Antibody substitutions at the surface of a TIGR03067 domain

How can an antibody cover a site where oily side chains lie among charged ones, given that burying the former is usually favorable and burying the latter without partners is costly? That is the problem posed by this target, a TIGR03067 domain-containing protein from Gemmataceae. Every structure and binding outcome described here is computed rather than measured.

Target sequence: MTPIAYALSVLFTLAALTAEPDSELTEFQGVWVIAEASLAGRDHLDDFKGMTLTVTDSKYQIDFKENSDKGALKIDATKKPKQIDLTTSRAGPFKGRTLPGIYEFKGGTVVLCLNSEKPDRPSAFEAKEKTPIMLLTFRREKK

Starting antibody Fv: VH: EVTLKESGPALVKPTQTLTLTCTFSGFSDPNIGILEGWIRQPPGKALEWLANIMDDGSKSYNPSLKNRLTISKDTSKNQVVLTMTNMDPVDTATYYCARYSLFGEPVWGQGTMVTVSS VL: DIQMTQSPSSLSASVGDRVTITCLASEDIYNVLAWYQQKPGKAPKLLIYAAHIRASGVPSRFSGSGSGTDYTLTISSLQPEDFATYYCQQNGSAAFTFGGGTKVEIK

Predicted starting complex, target first:
Amino acid sequence: MTPIAYALSVLFTLAALTAEPDSELTEFQGVWVIAEASLAGRDHLDDFKGMTLTVTDSKYQIDFKENSDKGALKIDATKKPKQIDLTTSRAGPFKGRTLPGIYEFKGGTVVLCLNSEKPDRPSAFEAKEKTPIMLLTFRREKK
Amino acid sequence: EVTLKESGPALVKPTQTLTLTCTFSGFSDPNIGILEGWIRQPPGKALEWLANIMDDGSKSYNPSLKNRLTISKDTSKNQVVLTMTNMDPVDTATYYCARYSLFGEPVWGQGTMVTVSS
Amino acid sequence: DIQMTQSPSSLSASVGDRVTITCLASEDIYNVLAWYQQKPGKAPKLLIYAAHIRASGVPSRFSGSGSGTDYTLTISSLQPEDFATYYCQQNGSAAFTFGGGTKVEIK
Repeated sequence: MTPIAYALSVLFTLAALTAEPDSELTEFQGVWVIAEASLAGRDHLDDFKGMTLTVTDSKYQIDFKENSDKGALKIDATKKPKQIDLTTSRAGPFKGRTLPGIYEFKGGTVVLCLNSEKPDRPSAFEAKEKTPIMLLTFRREKK
Repeated sequence: EVTLKESGPALVKPTQTLTLTCTFSGFSDPNIGILEGWIRQPPGKALEWLANIMDDGSKSYNPSLKNRLTISKDTSKNQVVLTMTNMDPVDTATYYCARYSLFGEPVWGQGTMVTVSS
Repeated sequence: DIQMTQSPSSLSASVGDRVTITCLASEDIYNVLAWYQQKPGKAPKLLIYAAHIRASGVPSRFSGSGSGTDYTLTISSLQPEDFATYYCQQNGSAAFTFGGGTKVEIK
């Protein structure tokens, strides 16, 4: 075996160990369409109808009506429940605002539970009455 | 649907402190980031912004009035409170509360008239 | 502190006229601008937000345009119920500043 072949084998092994993407983040990739929405223990899907979530690498874009929001998506799959943070980069008074939440993948969907008013992360997938928690189910867009 | 209602005194004497409360009911908008605040309109004059409070607790005040204004939020009561010190007859106005969100339409209360006179 | 210069302060127009109202911001407000309609004795009614988006239930004759520092509200064919005072508001900063208003009167 030549020294070159040995070096390529080592580099491939290192690249595989260091470059392999987070399997949860890979599952997030693509376009997601709102399918369920609950606020304060009640169904509000009509208020969210047409909302989409697009994930590209560690970035998100939410489109709703003629408005959009972009920013950083950060997950922690080692937590129970698994954690997600959405940090907007949209210009204006909310720039840099982080929405803390939890997520779960289920059968071609992702469920997000987000706290819209405080830095407190939800501990359960429930949009309780008298809380600012949003419970959103997105279905993967089919091509 | 979110609705807002202002409450407080209709009549205040000069030098007194005005306290206004905005109470929020309902949850129907997609909320990513919430900003709540106060606006006033003297009779026959333009709308004037007073103060805002953001969902992270940060506050902003109209610089010309900042020494007289305090805004606070009580999430457990769904209330935002404005305090304005040293009231004067020129502060006679309709006072409105409003709620803004990243994706939602701005929502206003119906307003409350505050008269400042002896 | 961002200043909003709204013009004209008043105008007279007839039913069916095209009306334009402008707001000039002292610095970029990133399209974070709203337009309101107000009739005497009533709270302001939202017409346009995010510079271009019509609020729910607002007729299509109302439109917003512009970017940066220059913004315009257009009423394409004035109706009898459109005689009112109109305000712009910026919320592209922590300070939410209003324009001075434009009173639209029947000719």

H: and L: mark the binder's heavy and light chains, and target residues have no prefix. Numbering runs sequentially along each chain. Each step is compared with the baseline, the best design so far.

1. What does H:Met54Phe do in CDR-H2? Computed binding is about unchanged, so the baseline stays. Methionine rests on Pro93 and Phe94, whereas the ring keeps only Pro93. The binder shifts, bringing H:Phe27 against Lys130, Thr131 and Pro132 but pulling H:Pro30 off Phe48 and Phe64, changes that may cancel out.

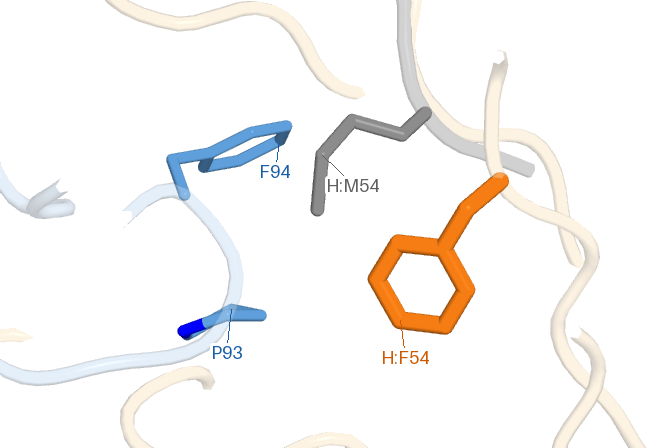
H:Met54Phe beside Pro93 and Phe94, with the old side chain gray, the new one orange and target residues blue. Throughout, dashed lines are the polar contacts of just the one model drawn; a bond that most other predictions lack is treated as absent in the text.

2. How does the framework substitution L:Tyr49Phe fare? It is a predicted loss and is dropped. Tyrosine only grazes Lys65, and without its hydroxyl the binder cannot be placed reliably. So faint a contact does not explain the result.

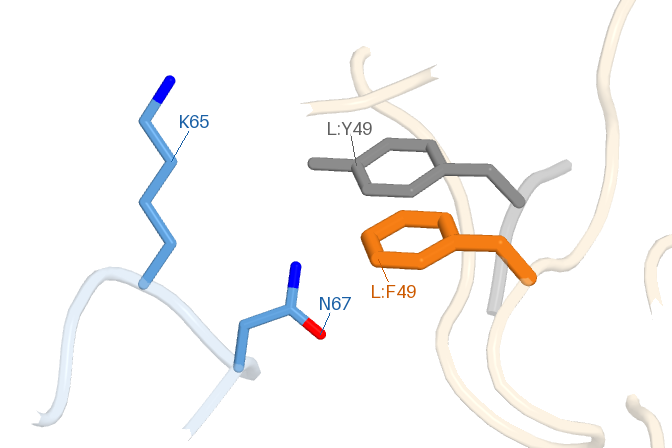
L:Tyr49Phe near Lys65 and Asn67.

3. What follows from H:Asn31Phe in CDR-H1? Predicted binding holds level, and asparagine stays. Both side chains merely brush Ser116 and Met134, so the ring apparently finds little extra surface to cover.

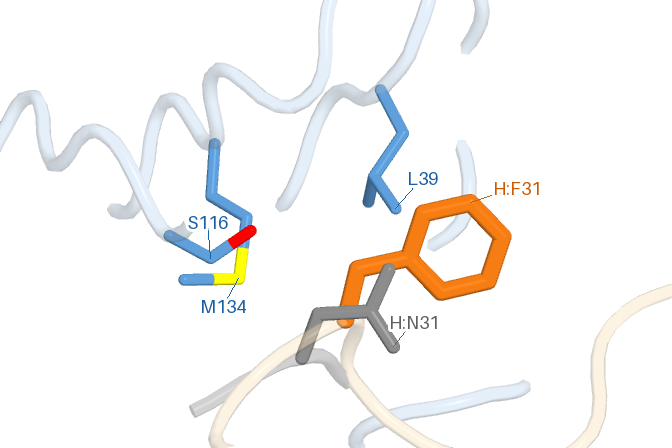
H:Asn31Phe with Leu39, Ser116 and Met134.

4. What about L:Ser93Trp in CDR-L3? The design is predicted to bind more weakly and is set aside. Serine lies at the edge of Pro93. Tryptophan may be too bulky there, though its placement is too uncertain to show this.

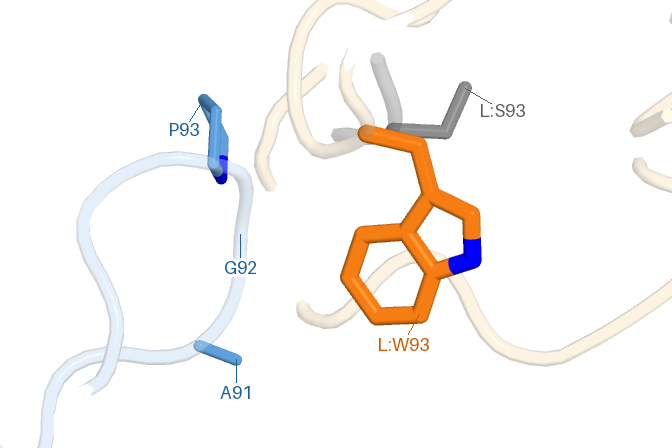
L:Ser93Trp beside the target's Ala91, Gly92 and Pro93.

5. Does H:Ile34Val in CDR-H1 make a difference? Computed binding goes down, so isoleucine remains. It lies against Glu117, and valine, one carbon smaller, yields no dependable structure of the complex. The missing carbon may help fill that space.

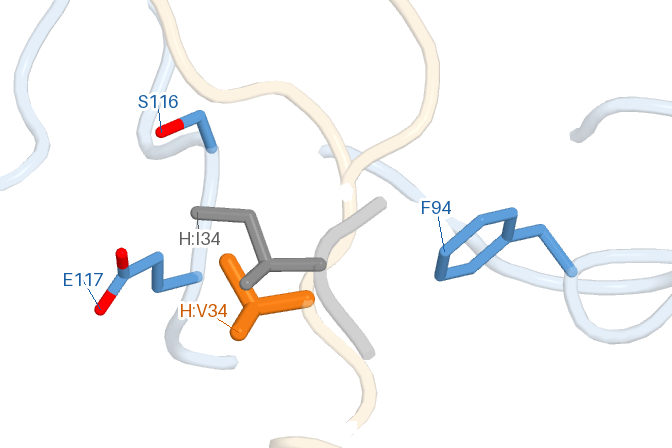
H:Ile34Val with Phe94, Ser116 and Glu117.

6. How does CDR-H3 respond to H:Phe103Asn? The substitution is computed to be unfavorable and is discarded. The ring nestles against Ile62, Phe64, Asn67, Ser68 and Asp69. The variant's pose is unresolved, but a small polar amide probably cannot replace that broad, partly hydrophobic contact.

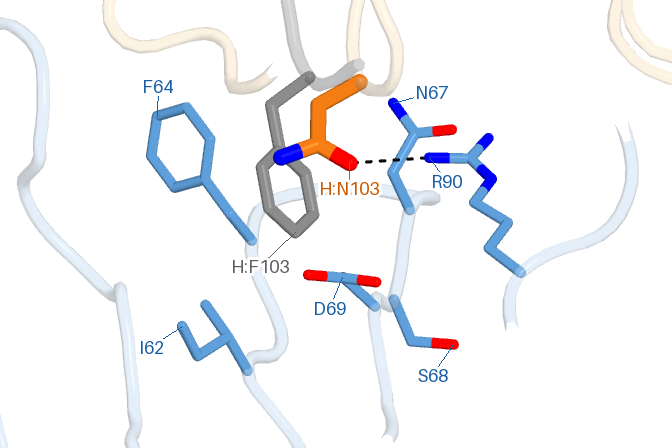
H:Phe103Asn among Ile62, Phe64, Asn67, Ser68, Asp69 and Arg90.

7. What happens with H:Asn31Gln? This design is predicted to bind more tightly and becomes the baseline. Where asparagine skims Ser116 and Met134, glutamine settles against Leu39 and Met134. Its extra methylene may give a flexible reach that the rigid phenylalanine ring lacks. Elsewhere, H:Ser28 meets Asp47 and H:Asp56 gains a salt bridge to Arg97.

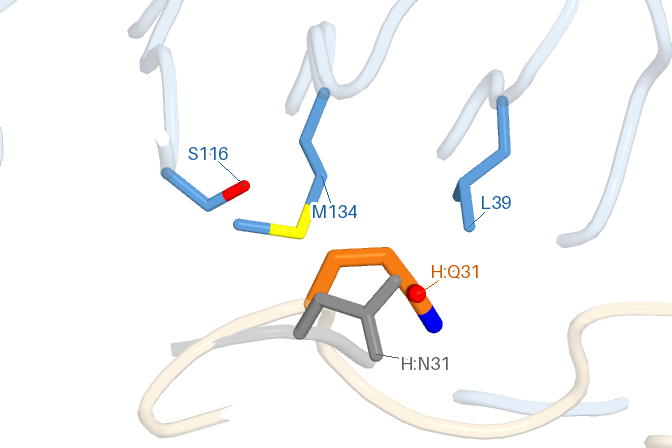
H:Asn31Gln with Leu39, Ser116 and Met134.

8. What is the effect of H:Ser58Asp in CDR-H2? A large predicted loss rules it out. Serine makes only glancing contact with Arg97, and although an acid might seem to suit that neighbor, no trustworthy pose emerges. Another negative charge near H:Asp55 and H:Asp56 may unsettle the loop.

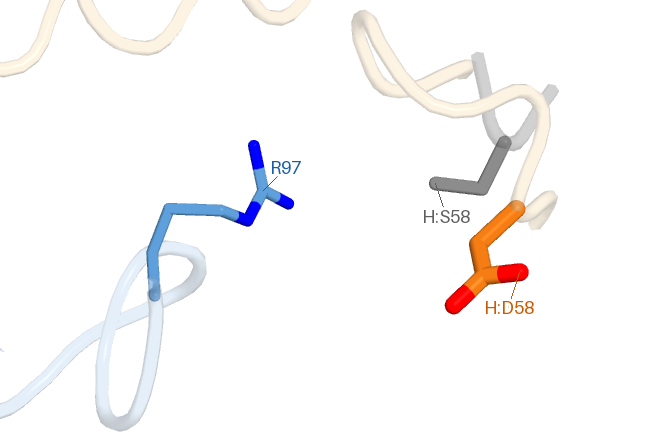
H:Ser58Asp near Arg97.

9. How does H:Ser28Thr + H:Pro30Glu + H:Met54Arg turn out? It is less likely to bind, by the model, and is not kept. The binder adopts a different pose. H:Thr28 loses serine's contact with Asp47, and H:Glu30 meets Pro119 instead of the hydrophobic Phe48, Met51 and Phe64 that proline covers. H:Arg54 trades packing against Pro93, Phe94 and Arg97 for a hydrogen bond to the Pro93 backbone, and puts its positive charge near Arg97. Either new charge could be costly, but their effects cannot be separated.

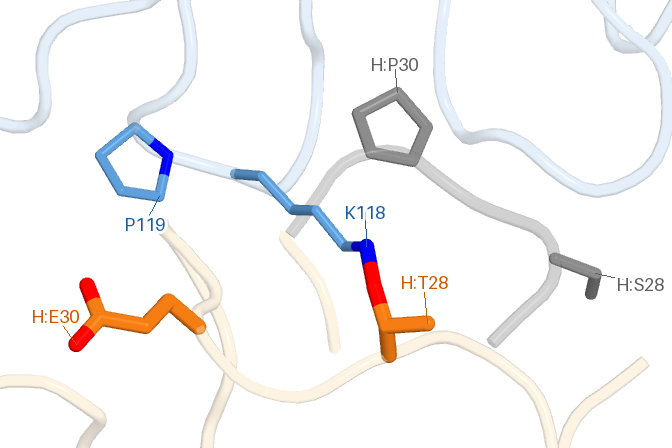
H:Pro30Glu + H:Ser28Thr with Lys118 and Pro119, the old binder laid onto the new pose.

10. And H:Met54Asp on its own? Computed binding falls sharply, and methionine stays. Its flexible side chain covers Pro93, Phe94 and Arg97, while the aspartate variant cannot be positioned with confidence. Since phenylalanine is tolerated in step 1, this patch seems to prefer a sizable nonpolar partner.

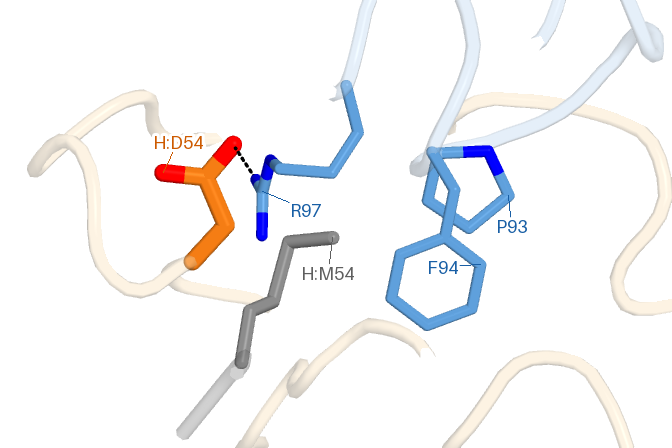
H:Met54Asp with Pro93, Phe94 and Arg97.

11. What comes of H:Asp29Gly in CDR-H1? It brings a large predicted gain and is carried forward. Aspartate scarcely reaches Leu39 and Phe48, whereas glycine forms a backbone-to-backbone hydrogen bond with Asp47. Removing the side chain may let the loop approach and spare it repulsion from that acid. H:Phe27 also gains His44, although the contact of H:Ser28 with Asp47 and the H:Asp56 salt bridge disappear.

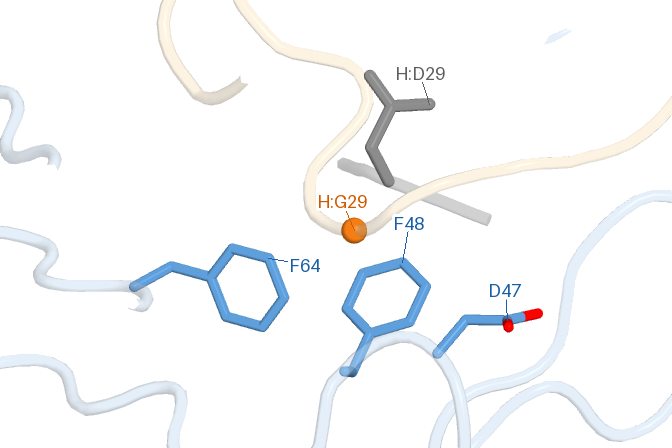
H:Asp29Gly with Asp47, Phe48 and Phe64.

12. Where does H:Leu35Ile + H:Leu102His + L:Val32Ile lead? The design is predicted to bind far more weakly, so the baseline stands. In CDR-H3, histidine keeps Phe94 but loses leucine's packing and backbone hydrogen bond with Arg90. H:Ile35 adds Pro93 to its Phe94 contact, and L:Ile32, like valine, remains peripheral. The pose shifts and H:Gly29 loses its bond to Asp47. These lost bonds may matter, but no single substitution can be blamed.

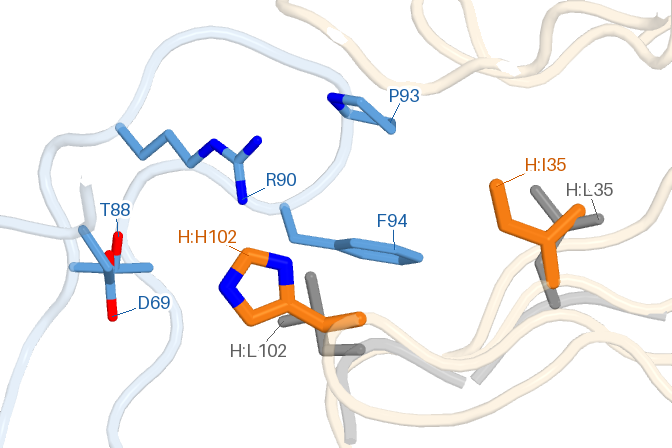
H:Leu102His + H:Leu35Ile with Asp69, Thr88, Arg90, Pro93 and Phe94, the old binder laid onto the new pose.

13. Does L:Gly92Tyr in CDR-L3 alter anything? Predicted binding is much the same, and glycine is retained. Tyrosine turns a faint touch on the target's Gly92 and Pro93 into packing against Ala91 and Gly92, while H:Asp55 exchanges Phe94 for Ser116. Added contact need not raise computed binding.

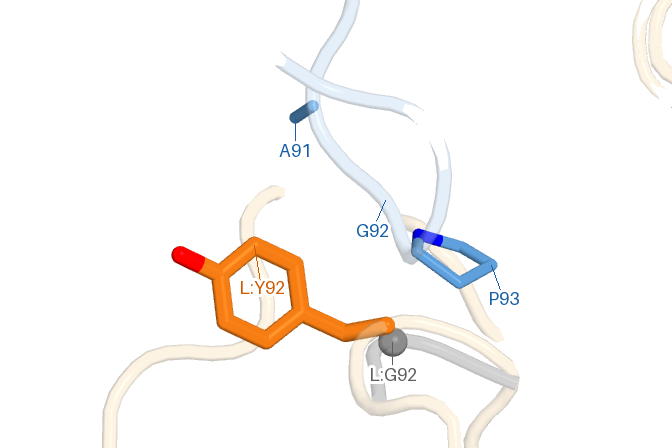
L:Gly92Tyr beside the target's Ala91, Gly92 and Pro93.

14. What results from H:Gly33Leu + H:Gly104Ser + L:Asn91Ala? Computed binding goes up, making this the baseline. In CDR-H1, H:Leu33 presses against Phe94 and Arg97, where glycine hardly reaches Phe94. H:Ser104 and L:Ala91 make no lasting target contact, giving up light touches on Asn67 and Pro93 respectively. Backbone hydrogen bonds form from H:Gln31 to Ser116 and from H:Leu102 to Asn67, while that from H:Gly29 to Asp47 is lost. Leucine filling a gap is a plausible cause, but it is never tested alone.

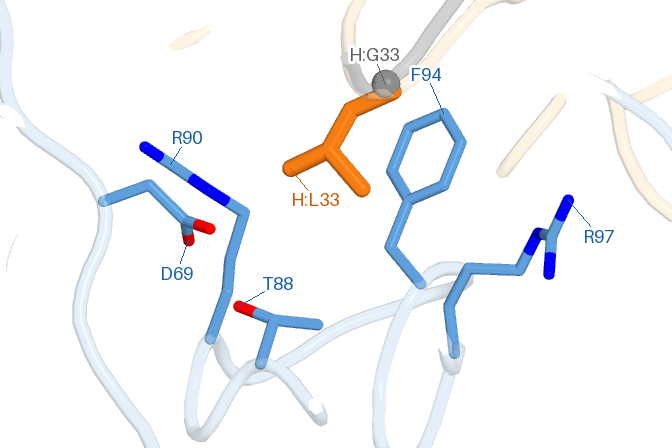
H:Gly33Leu with Asp69, Thr88, Arg90, Phe94 and Arg97.

15. How does H:Met54Phe + H:Asp56Asn + L:Tyr30Glu compare? The combination is computed to be unfavorable and is left behind. H:Phe54 adds Arg97 to methionine's contacts, and H:Asn56 adds a hydrogen bond to the same arginine, but H:Asp55 loses its salt bridge there. In CDR-L1, glutamate only skirts Ala91, where tyrosine covers Ala91 and Gly92. Either loss could outweigh the additions.

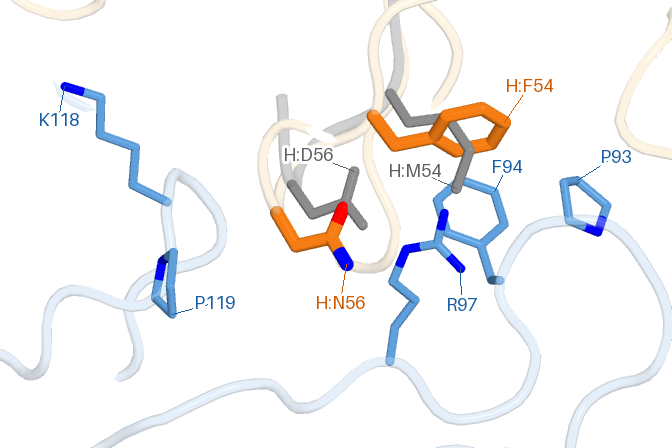
H:Met54Phe + H:Asp56Asn with Pro93, Phe94, Arg97, Lys118 and Pro119.

16. What does L:Gly92Asn bring? It gives a predicted loss, so glycine stays. Asparagine remains as loosely engaged with the target's Gly92 and Pro93 as glycine is. L:Tyr30 loses Gly92, and the H:Leu102 backbone bond moves from Asn67 to Arg90. Tyrosine is tolerated on an earlier baseline, so an unpaired amide seems a likelier cause than bulk.

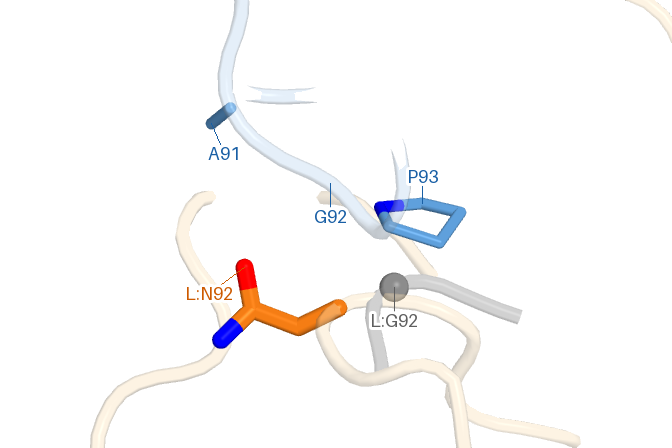
L:Gly92Asn beside the target's Ala91, Gly92 and Pro93.

The best design comes from step 14 and carries H:Asp29Gly + H:Asn31Gln + H:Gly33Leu + H:Gly104Ser + L:Asn91Ala. It is predicted to bind far more tightly than the start, with a confidently modelled interface.

Final sequence: VH: EVTLKESGPALVKPTQTLTLTCTFSGFSGPQILILEGWIRQPPGKALEWLANIMDDGSKSYNPSLKNRLTISKDTSKNQVVLTMTNMDPVDTATYYCARYSLFSEPVWGQGTMVTVSS VL: DIQMTQSPSSLSASVGDRVTITCLASEDIYNVLAWYQQKPGKAPKLLIYAAHIRASGVPSRFSGSGSGTDYTLTISSLQPEDFATYYCQQAGSAAFTFGGGTKVEIK

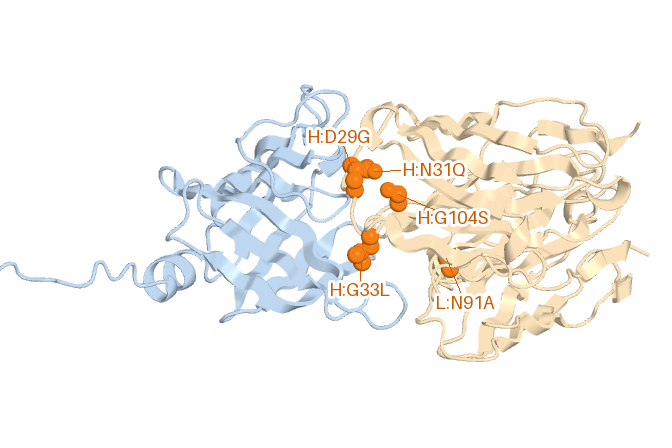
The final complex, with the target pale blue, the binder pale orange and side chains that differ from the start as orange spheres.

What does this target want from a binder? The predictions favor a largely nonpolar heavy-chain surface: H:Pro30 against Phe48 and Phe64, H:Phe103 against Ile62 and Phe64, H:Ile32 against Leu99 and Met134, and H:Leu33 and H:Met54 around Phe94. H:Ile34 and H:Leu102 extend that packing to Glu117 and Arg90 respectively, and the L:Tyr30 ring covers Ala91 and Gly92. In CDR-H1 they favor a flexible H:Gly29 and the longer amide of H:Gln31. Salt bridges join H:Asp55 to Arg97 and framework H:Lys73 to Glu117.

The predictions disfavor aspartate in place of H:Met54 or H:Ser58, even with Arg97 nearby, and smaller replacements for H:Ile34 or H:Phe103. They also argue against L:Tyr49Phe, L:Ser93Trp and L:Gly92Asn, although the original residues hardly meet the target.